# Antibody variants against an HTH merR-type domain-containing protein

The target is a bacterial HTH merR-type domain-containing protein: MEKRNEDYSALLDVELLKKLVVGIGEVSRITGIPIRKIRYWEEKGIIQSQKDKEGTTRRYDYMNIKKILLIQEMLEEGFTLEASVKKVEKRLLTLNDMFKNLSNHLEDKSSNSEEK

The starting antibody Fv, with each chain numbered sequentially: VH: QVQLVQSGAEVKKPGASVKVSCKASGYNFLTSLIHWVRQAPGQGLEWMGRIYPHYGTTKYAPRLQDRVTMTRDTSTSTVYMELSSLRSEDTAVYYCARQDVDAPDDTGAFDYWGQGTTVTVSS VL: DVVMTQSPLSLPVTLGQPASISCKSSQSLLHSNGTNNLNWFQQRPGQSPRRLIYKGSNRDSGVPDRFSGSGSGTDFTLKISRVEAEDVGVYYCMQLLDLLRTFGQGTRLEIK

Co-folded model of the target and the binder:
């Protein structure tokens, strides 16, 4: 039985990733960052939450969670908060472009496979 | 009460090594950097490097990086600075200082210092 | 390296009079939020350094209000409005812009 070369690109659901949002308590649990620090960074405009239509719950998407993790790593190296944010925002622009390119690629593949 | 308590004075000959300790208390040892700064007699402050105790990762001043080693023992909340191949120019008071990573808006940088450890290098 | 230059290096002051210490950086320390990547420290005779001012102008808890920090970018000033005997010591600025921390040379304040 031949071993199959696994291609995980078919399992990557970029649209699902865009929809995965969590509350601040879960962000704190995932990142290990205290809620007060997450709130502080939001107050400073470093991260952004989404409000639902009811306006009762603030939610954070994958990119904001990634930003929190990356900023914390830079702080642990000894960088200031501003320097950490600037470095991370540059990196996240690159990741966001890749995220959009993957989304377009998966949509193109789906359209092609539906052709008659 | 945050405290950084350093080991006692050392007298060394040129070519020897010295290992200075800095014991932390009153805060979470793993969430703050510890910096080392030295001061030769009558001179200013010179940054030597820092360690992040959580991962044991280090950054050293380029002038010293071939001779300085920083380590930690998480079970005793202690960091160590070792300087090898000592010269008379290494005679100084050696300080540890904290940088609290969790402090908001960088307010935790060099907020607490140890009492200092005098190292004398003489023939 | 970010070079920090203090002046004067020696500052004799009459008790009760003001004192002013300059610190200049080879690179701008200005933060995008309007604060600066600069701390001031006091070292009294025989003691370890003590932080007085953080982020250019913010006094630490327990620091008397006669101490103030001002300036922005590359030029900073520590002022003591009315010097007291306990203010004798050496004052240092330190930049936080670069991971390789650098200090000014120090300004020794003495009572005439």
């Amino acid at each position: 039985m031949e071993k199959r070369n696994e291609d995980y690109s078919a399992l990557l659901d970029v649209e699902l990733l865009k929809k995965l949002v969590v509350g601040i308590g879960e962000v704190s649990r995932i990142t290990g960052i205290p809620i007060r620090k997450i709130r502080y960074w939001e107050e400073k405009g470093i991260i952004q939450s989404q409000k639902d239509k009811e306006g009762t719950t603030r939610r954070y998407d994958y990119m904001n969670i990634k930003k929190i993790l990356l900023i914390q790593e830079m702080l642990e190296e000894g960088f200031t908060l501003e320097a950490s944010v600037k470095k991370v925002e540059k990196r996240l622009l690159t990741l966001n472009d890749m995220f959009k390119n993957l989304s377009n690629h998966l949509e193109d593949k789906s359209s092609n496979s539906e052709e008659k | 009460q945050v405290q950084l308590v350093q080991s006692g004075a050392e007298v060394k000959k040129p070519g020897a090594s010295v290992k200075v300790s800095c014991k932390a208390s009153g805060y979470n040892f793993l969430t703050s950097l510890i910096h080392w700064v030295r001061q030769a007699p009558g001179q200013g402050l010179e940054w030597m490097g820092r360690i992040y105790p959580h991962y044991g990762t280090t950054k050293y001043a380029p002038r010293l990086q071939d001779r300085v080693t920083m380590t930690r023992d998480t079970s005793t909340s202690t960091v160590y600075m070792e300087l090898s191949s000592l010269r008379s120019e290494d005679t100084a008071v050696y300080y540890c200082a904290r940088q609290d990573v969790d402090a908001p808006d960088d307010t935790g940088a060099f907020d607490y210092w140890g009492q200092g450890t005098t190292v004398t290098v003489s023939s | 390296d970010v070079v920090m230059t203090q002046s004067p290096l020696s500052l004799p002051v009459t008790l009760g009079q003001p004192a002013s210490i300059s610190c200049k950086s080879s690179q701008s320390l200005l933060h995008s939020n309007g604060t600066n990547n600069l701390n001031w420290f006091q070292q009294r005779p025989g003691q370890s350094p003590r932080r007085l001012i953080y982020k250019g102008s913010n006094r630490d808890s327990g620091v008397p209000d006669r101490f103030s920090g001002s300036g922005s970018g590359t030029d900073f000033t520590l002022k003591i409005s009315r010097v007291e005997a306990e203010d004798v010591g050496v004052y240092y600025c330190m930049q936080l812009l670069d991971l390789l921390r650098t200090f000014g040379q120090g300004t020794r304040l003495e009572i005439k």

None of these antibodies has been made or assayed; all structures and binding effects are predictions.

Mutant 1. With heavy-chain Y55K and D106G, the antibody is predicted to bind better than the start. In CDR-H2, tyrosine only grazes target E76, whereas the positively charged lysine forms a salt bridge with it. In CDR-H3, glycine gives up the aspartate's contact with target T80 and its hydrogen bond to the target L81 backbone, while light-chain N37 and L96 now reach T80. Both changes make the antibody more positive, which plausibly suits this acidic stretch of the target. This mutant becomes the current lead.

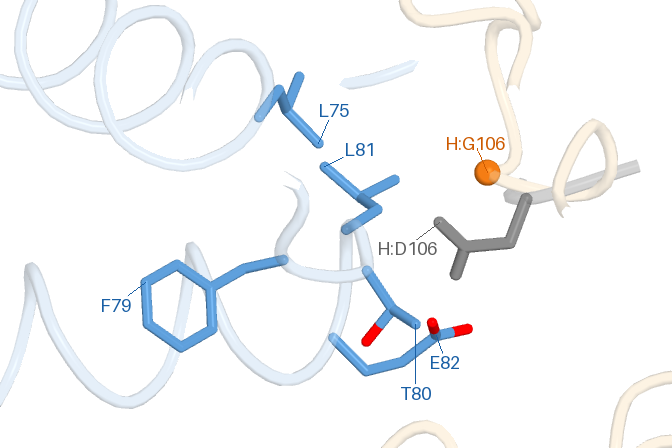
Heavy-chain D106G near target T80 and L81, with the old side chain in gray, the new in orange and target residues in blue. Each close-up shows one of several predicted models, with close polar atoms joined by dashes; the text counts only contacts that most of the models share.

Mutant 2. Light-chain L99F and L100P lower the predicted affinity relative to the current lead. Phenylalanine lies against target G78 and F79 just as leucine does, and position 100 makes no lasting contact either way. Heavy-chain V101 loses its contact with target E76. The larger ring or the rigid proline may distort CDR-L3, and neither is kept.

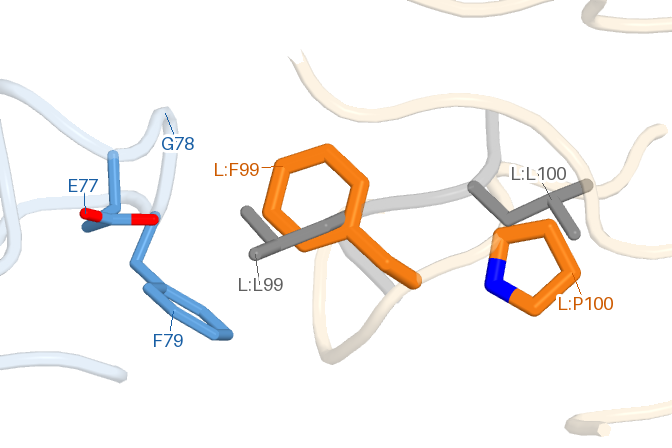
Light-chain L99F and L100P beside target E77, G78 and F79.

Mutant 3. Heavy-chain P104E with light-chain L99F is strongly disfavored by the calculation. In the current lead, this CDR-H3 proline rests against target K37 and Y40, and its backbone hydrogen-bonds to target W41. The mutant cannot be placed reliably, so its contacts are unknown. Since L99F also appears in the milder setback of mutant 2, suspicion falls on replacing a rigid, nonpolar ring with a flexible acid.

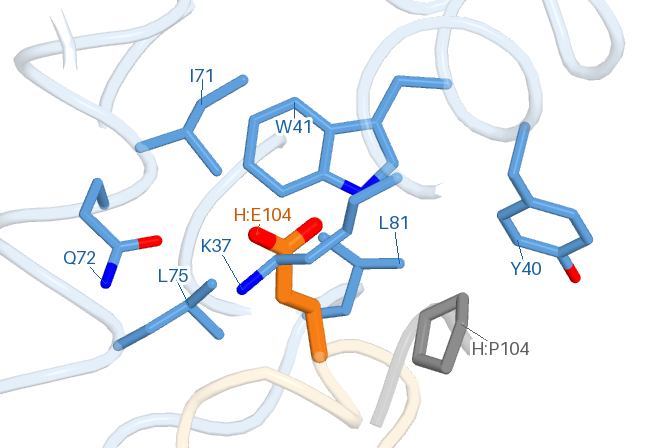
Heavy-chain P104E, overlaid on the earlier design's pose, near target K37, Y40 and W41.

Mutant 4. Combining heavy-chain L33N and light-chain N33F reduces predicted binding. In CDR-H1, asparagine replaces a glancing contact along target L75 to G78 with a hydrogen bond to the target E76 backbone. In CDR-L1, phenylalanine loses the faint contact with target E82, and the bond from heavy-chain P104 to target W41 also disappears. A new hydrogen bond need not outweigh losses elsewhere, and the current lead stays.

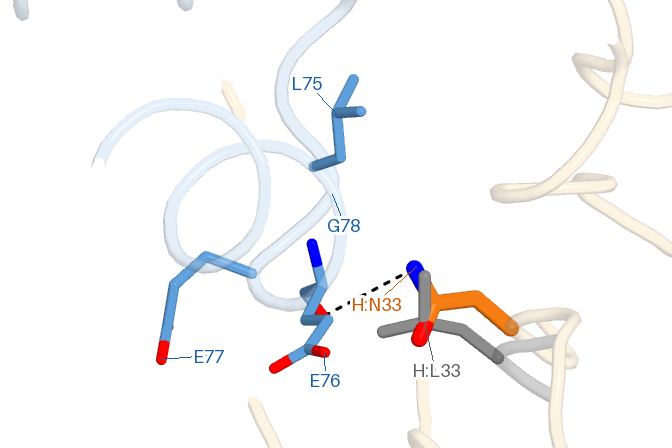
Heavy-chain L33N alongside target L75, E76, E77 and G78.

Mutant 5. The antibody carrying light-chain N33H and L99Y is predicted to bind more weakly. Histidine does not keep the asparagine's slight touch on target E82. Tyrosine still meets target F79, now joined by light-chain D98, but loses leucine's contact with target G78. Together with the phenylalanine mutants, this suggests that aromatic rings fit poorly at position 99, although each comes with another change.

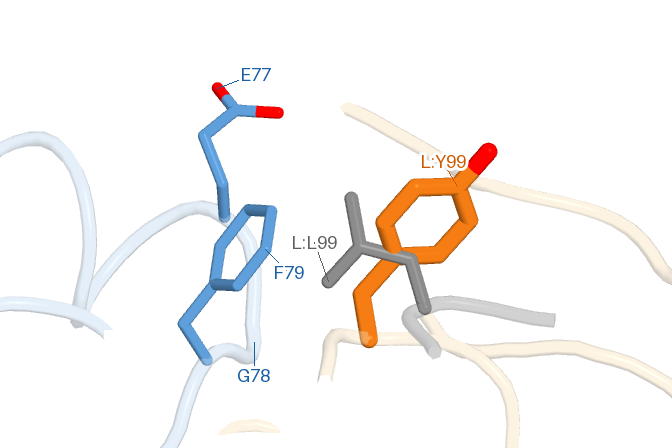
Light-chain L99Y next to target E77, G78 and F79.

Mutant 6. For heavy-chain R50Y and P104W, predicted affinity is far lower. In the current lead, R50 of CDR-H2 holds target E77 through a salt bridge and a hydrogen bond to its backbone, while P104 sits against target K37 and Y40. No dependable structure emerges for the mutant. Tyrosine cannot supply the charge, and either bulky replacement might crowd the interface.

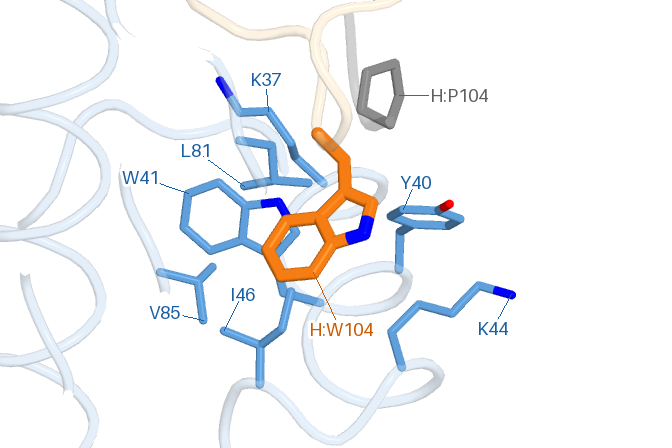
Heavy-chain P104W, superimposed on the earlier design's pose, near target K37, Y40, W41 and K44.

Mutant 7. Heavy-chain L33M and R50K sharply reduce predicted binding. Both look conservative: methionine keeps a hydrophobic residue where leucine skims target L75 to G78, and lysine keeps the charge that pairs with target E77. Yet the modelled complex is too uncertain to interpret, so contacts do not explain the size of the loss. Staying within a chemical class is no guarantee of a mild effect.

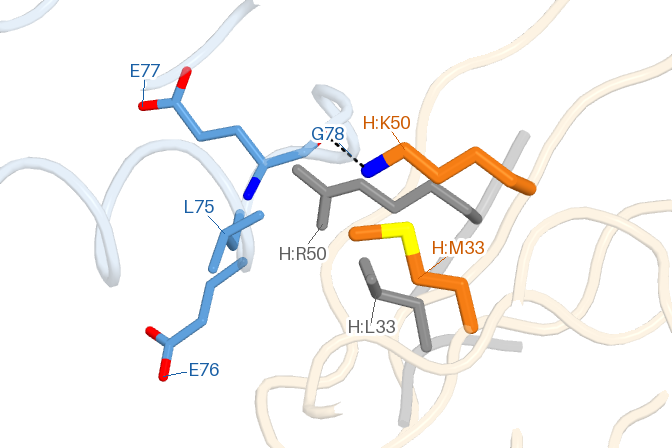
Heavy-chain L33M and R50K with target L75 through G78.

Mutant 8. Heavy-chain K55R with light-chain H31Y is favored by the calculation. Arginine preserves the salt bridge to target E76. In CDR-L1, histidine touches target E82 and A83, and the larger tyrosine extends that contact along the helix to target K86. Light-chain T35 also settles against E82. Broader coverage of the helix is a plausible source of the gain, though arginine may contribute. Both changes enter the current lead.

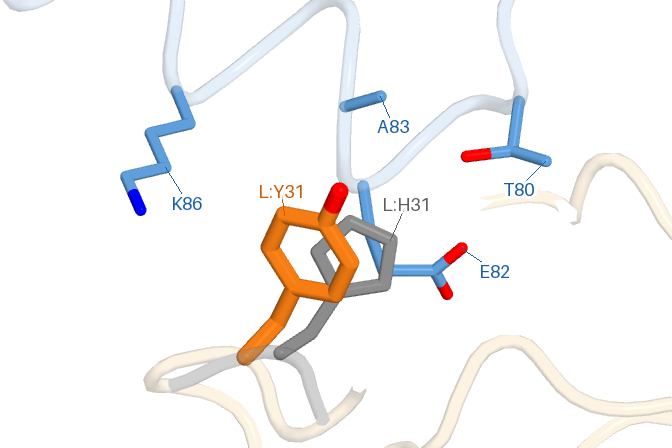
Light-chain H31Y beside target E82, A83 and K86.

Mutant 9. With heavy-chain Y52H and light-chain T35K, the antibody is predicted to bind much worse. In the current lead, Y52 of CDR-H2 lies against target E76 and hydrogen-bonds to it, and T35 contacts target E82. The mutant yields no trustworthy arrangement. Histidine may be too short to replace tyrosine's bond, or lysine too long for the threonine's place, despite a charge that complements E82.

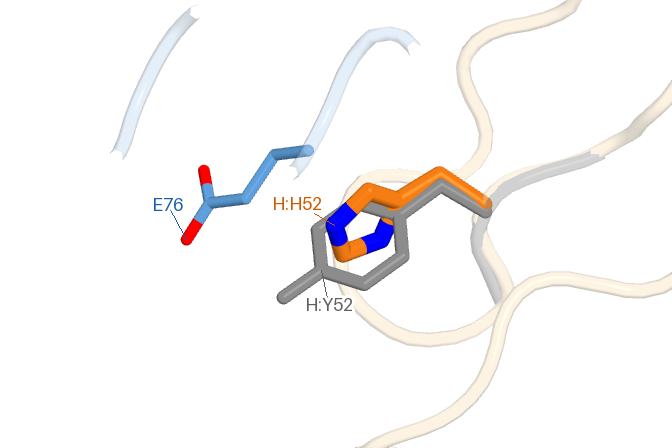
Heavy-chain Y52H, laid over the earlier design's pose, with target E76.

Mutant 10. Heavy-chain V101I and G106S, together with light-chain N37D, raise the predicted affinity. In CDR-H3, isoleucine keeps valine's backbone hydrogen bond to target K37 and its contact with target L75, and also reaches target E76. Serine nestles against target T80 and L81 and bonds to the L81 backbone, recovering the starting aspartate's contacts without its charge. Light-chain D37 retains the hydrogen bond to target T80 but trades the one to target E82 for a potentially repulsive pairing of acids. New bonds from light-chain N33 and T35 to E82 may offset that cost. All three changes join the current lead.

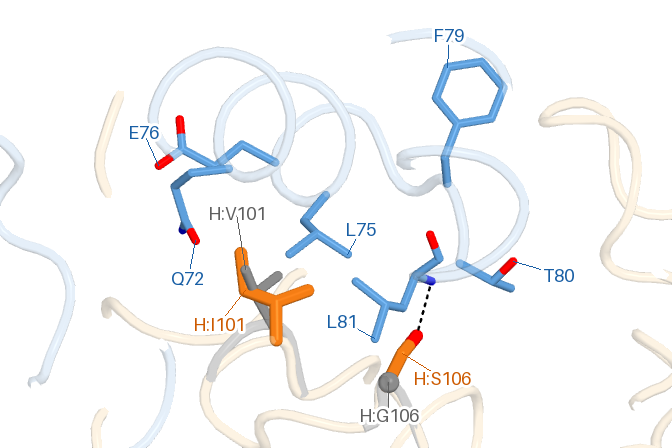
Heavy-chain V101I and G106S near target L75, E76, T80 and L81.

Mutant 11. Heavy-chain R50G and light-chain L99R leave predicted binding essentially unchanged. Glycine abandons target E77, but the new light-chain arginine forms its own salt bridge with that residue while still touching target F79. Heavy-chain L33 picks up target G78, and heavy-chain S106 loses its hold on target L81. One arginine may be standing in for the other, or the original bridge may matter less than it appears. The current lead is retained.

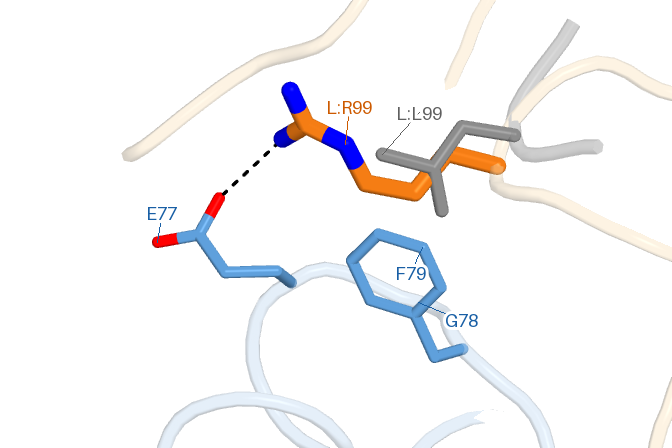
Light-chain L99R with target E77, G78 and F79.

Mutant 12. Heavy-chain R50G and S106T are neither favored nor disfavored by the calculation. Threonine keeps serine's bond to the target L81 backbone and touches target L75 instead of T80. Heavy-chain K59 comes against target E77, while heavy-chain Y52 loses its hydrogen bond to target E76. No salt bridge replaces that of R50 this time, suggesting that it is dispensable when neighbors can adjust. Neither change is carried forward.

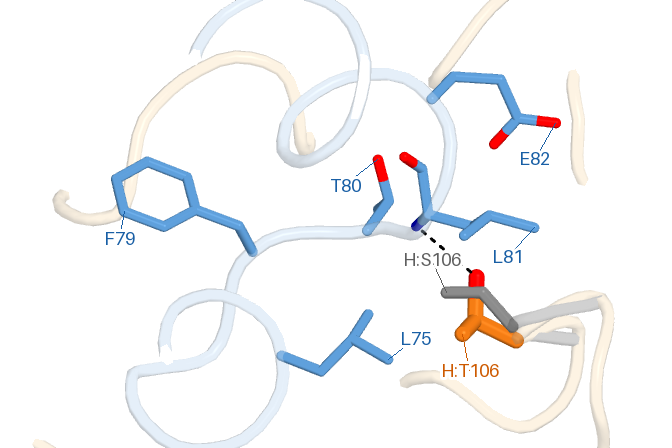
Heavy-chain S106T among target L75, T80 and L81.

Mutant 13. The pairing of heavy-chain I101H and light-chain R101G is predicted to bind far more weakly. It puts a polar ring where isoleucine meets target L75 and E76, and removes the CDR-L3 arginine that hydrogen-bonds to the target G78 backbone. Either could unsettle the interface, but the mutant's position on the target is too uncertain to show what happens.

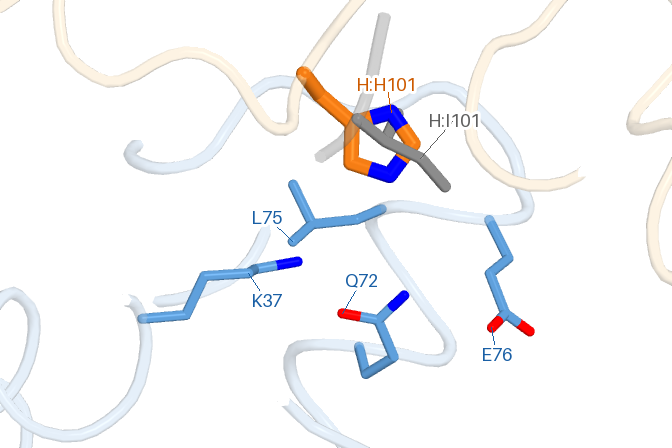
Heavy-chain I101H, placed on the earlier design's pose, near target K37, L75 and E76.

Mutant 14. After heavy-chain R50N and I101V, predicted affinity is about the same. Asparagine keeps the hydrogen bond to the target E77 backbone, and heavy-chain K59 takes over the salt bridge, although heavy-chain Y52 again loses its bond to target E76. Valine here makes the same contacts as isoleucine, so either branched hydrophobic residue seems adequate. The current lead keeps R50 and I101.

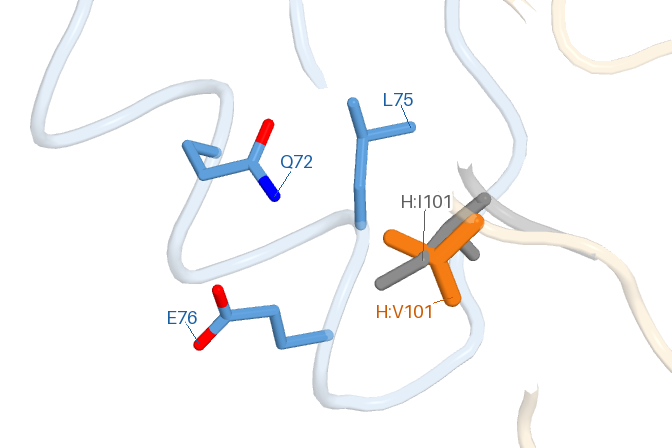
Heavy-chain I101V beside target Q72, L75 and E76.

Mutant 15. Light-chain Y31H and D37N, which restore the starting residues, are disfavored by the calculation. Histidine bonds to the target E82 backbone but gives up tyrosine's reach to target A83 and K86. Asparagine still bonds to target T80 and removes the like charge near E82. However, light-chain T35 loses its bond to E82, and heavy-chain S106 lets go of target L81. These losses seem to outweigh any relief from repulsion, and the mutant is set aside.

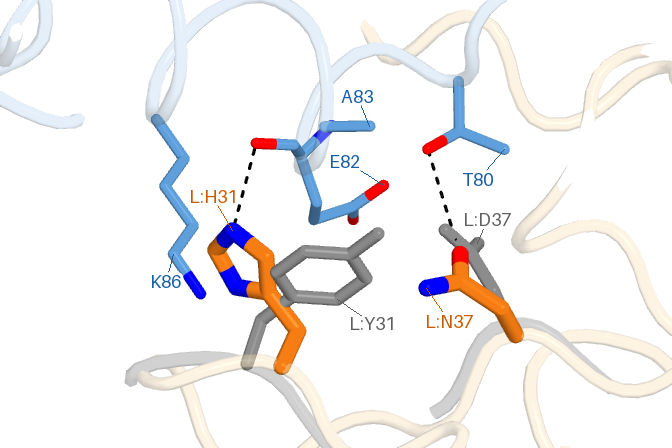
Light-chain Y31H and D37N with target T80, E82, A83 and K86.

Mutant 16. With heavy-chain R55Y and D102Y, predicted binding is reduced. Each change removes a salt bridge, to target E76 from position 55 and to target R36 from position 102 in CDR-H3. Y55 merely brushes E76, while Y102 finds hydrogen bonds to target K37 and Q72. Heavy-chain D105 gains bonds to target Y40 and K44, but heavy-chain I101 and P104 lose their contacts with K37. The rearranged loop apparently cannot make up for the lost charge pairs.

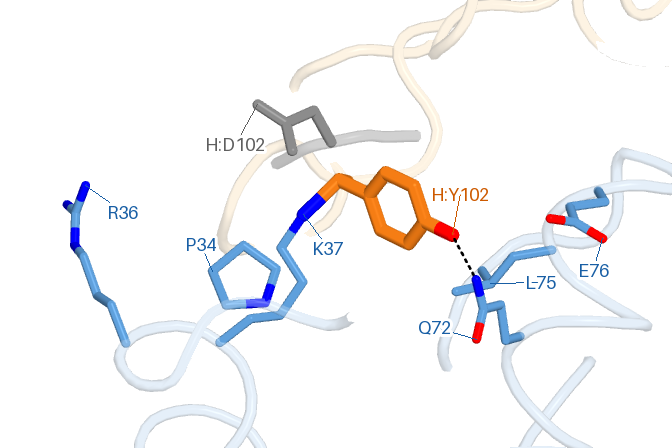
Heavy-chain D102Y near target R36, K37 and Q72.

Mutant 17. Heavy-chain R50Y with light-chain R101T gives a much lower predicted affinity. The replaced arginines hold target E77 and the adjacent G78 backbone, respectively, and no reliable complex is obtained without them. Because glycine and asparagine are tolerated at heavy-chain position 50, lost charge there is an unlikely sole cause. Tyrosine's bulk or the missing light-chain arginine is more plausible.

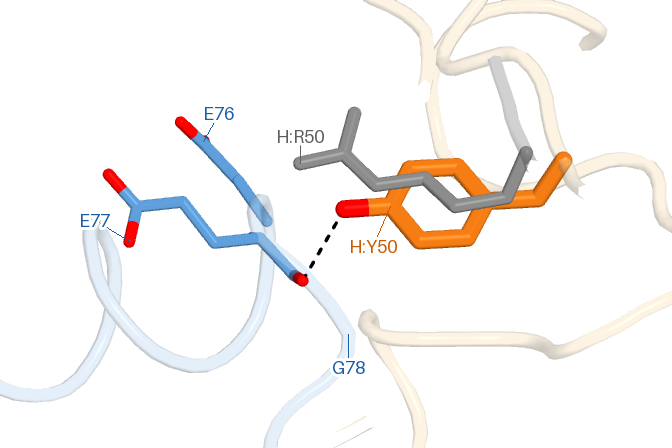
Heavy-chain R50Y next to target E76, E77 and G78.

The best design overall is mutant 10, which is predicted to bind far more tightly than the start and has a confidently modelled interface. Relative to the start, it carries heavy-chain Y55R, V101I and D106S, and light-chain H31Y and N37D.

Its sequence is: VH: QVQLVQSGAEVKKPGASVKVSCKASGYNFLTSLIHWVRQAPGQGLEWMGRIYPHRGTTKYAPRLQDRVTMTRDTSTSTVYMELSSLRSEDTAVYYCARQDIDAPDSTGAFDYWGQGTTVTVSS VL: DVVMTQSPLSLPVTLGQPASISCKSSQSLLYSNGTNDLNWFQQRPGQSPRRLIYKGSNRDSGVPDRFSGSGSGTDFTLKISRVEAEDVGVYYCMQLLDLLRTFGQGTRLEIK

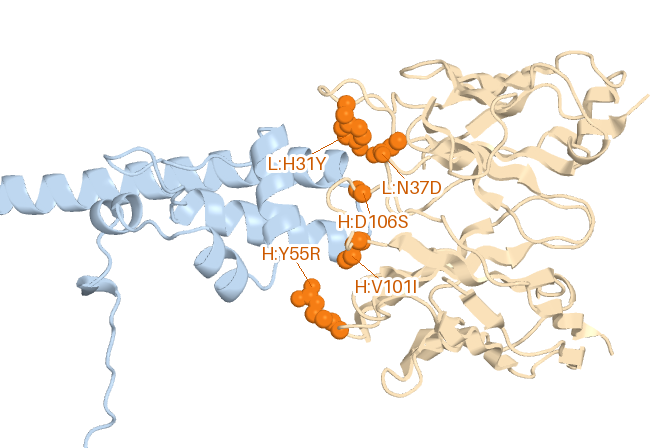
The whole final complex, with the target in pale blue, the antibody in pale orange and side chains that differ from the start as orange spheres.

The predictions favor a binder that grips the target from L75 to K86, across two helices and the loop between them, while CDR-H3 also reaches target R36 to W41. On the heavy chain, they favor arginine or lysine at 55 and tyrosine at 52 facing target E76, and aspartate at 102 opposite target R36. They also favor isoleucine or valine at 101 against target L75, proline at 104 against target K37 and Y40, and serine or threonine at 106 to bond with the target L81 backbone. Heavy-chain R50 pairs with target E77, but smaller residues are tolerated when another basic side chain moves in.

On the light chain, the predictions favor tyrosine at 31 along target E82, A83 and K86, and small polar residues at 33 and 35 to bond with E82. Aspartate at 37 bonds to target T80, leucine at 99 covers target G78 and F79, and arginine at 101 holds the G78 backbone.

The disfavored designs include those with aromatic rings at light-chain 33 or 99, tyrosine or lysine at heavy-chain 50, histidine at heavy-chain 52 or 101, or tyrosines in place of the charges at heavy-chain 55 and 102. Replacing heavy-chain L33, heavy-chain P104 or light-chain R101 also goes with lower predicted affinity. Since every mutant combines changes, each preference for a single position remains an inference.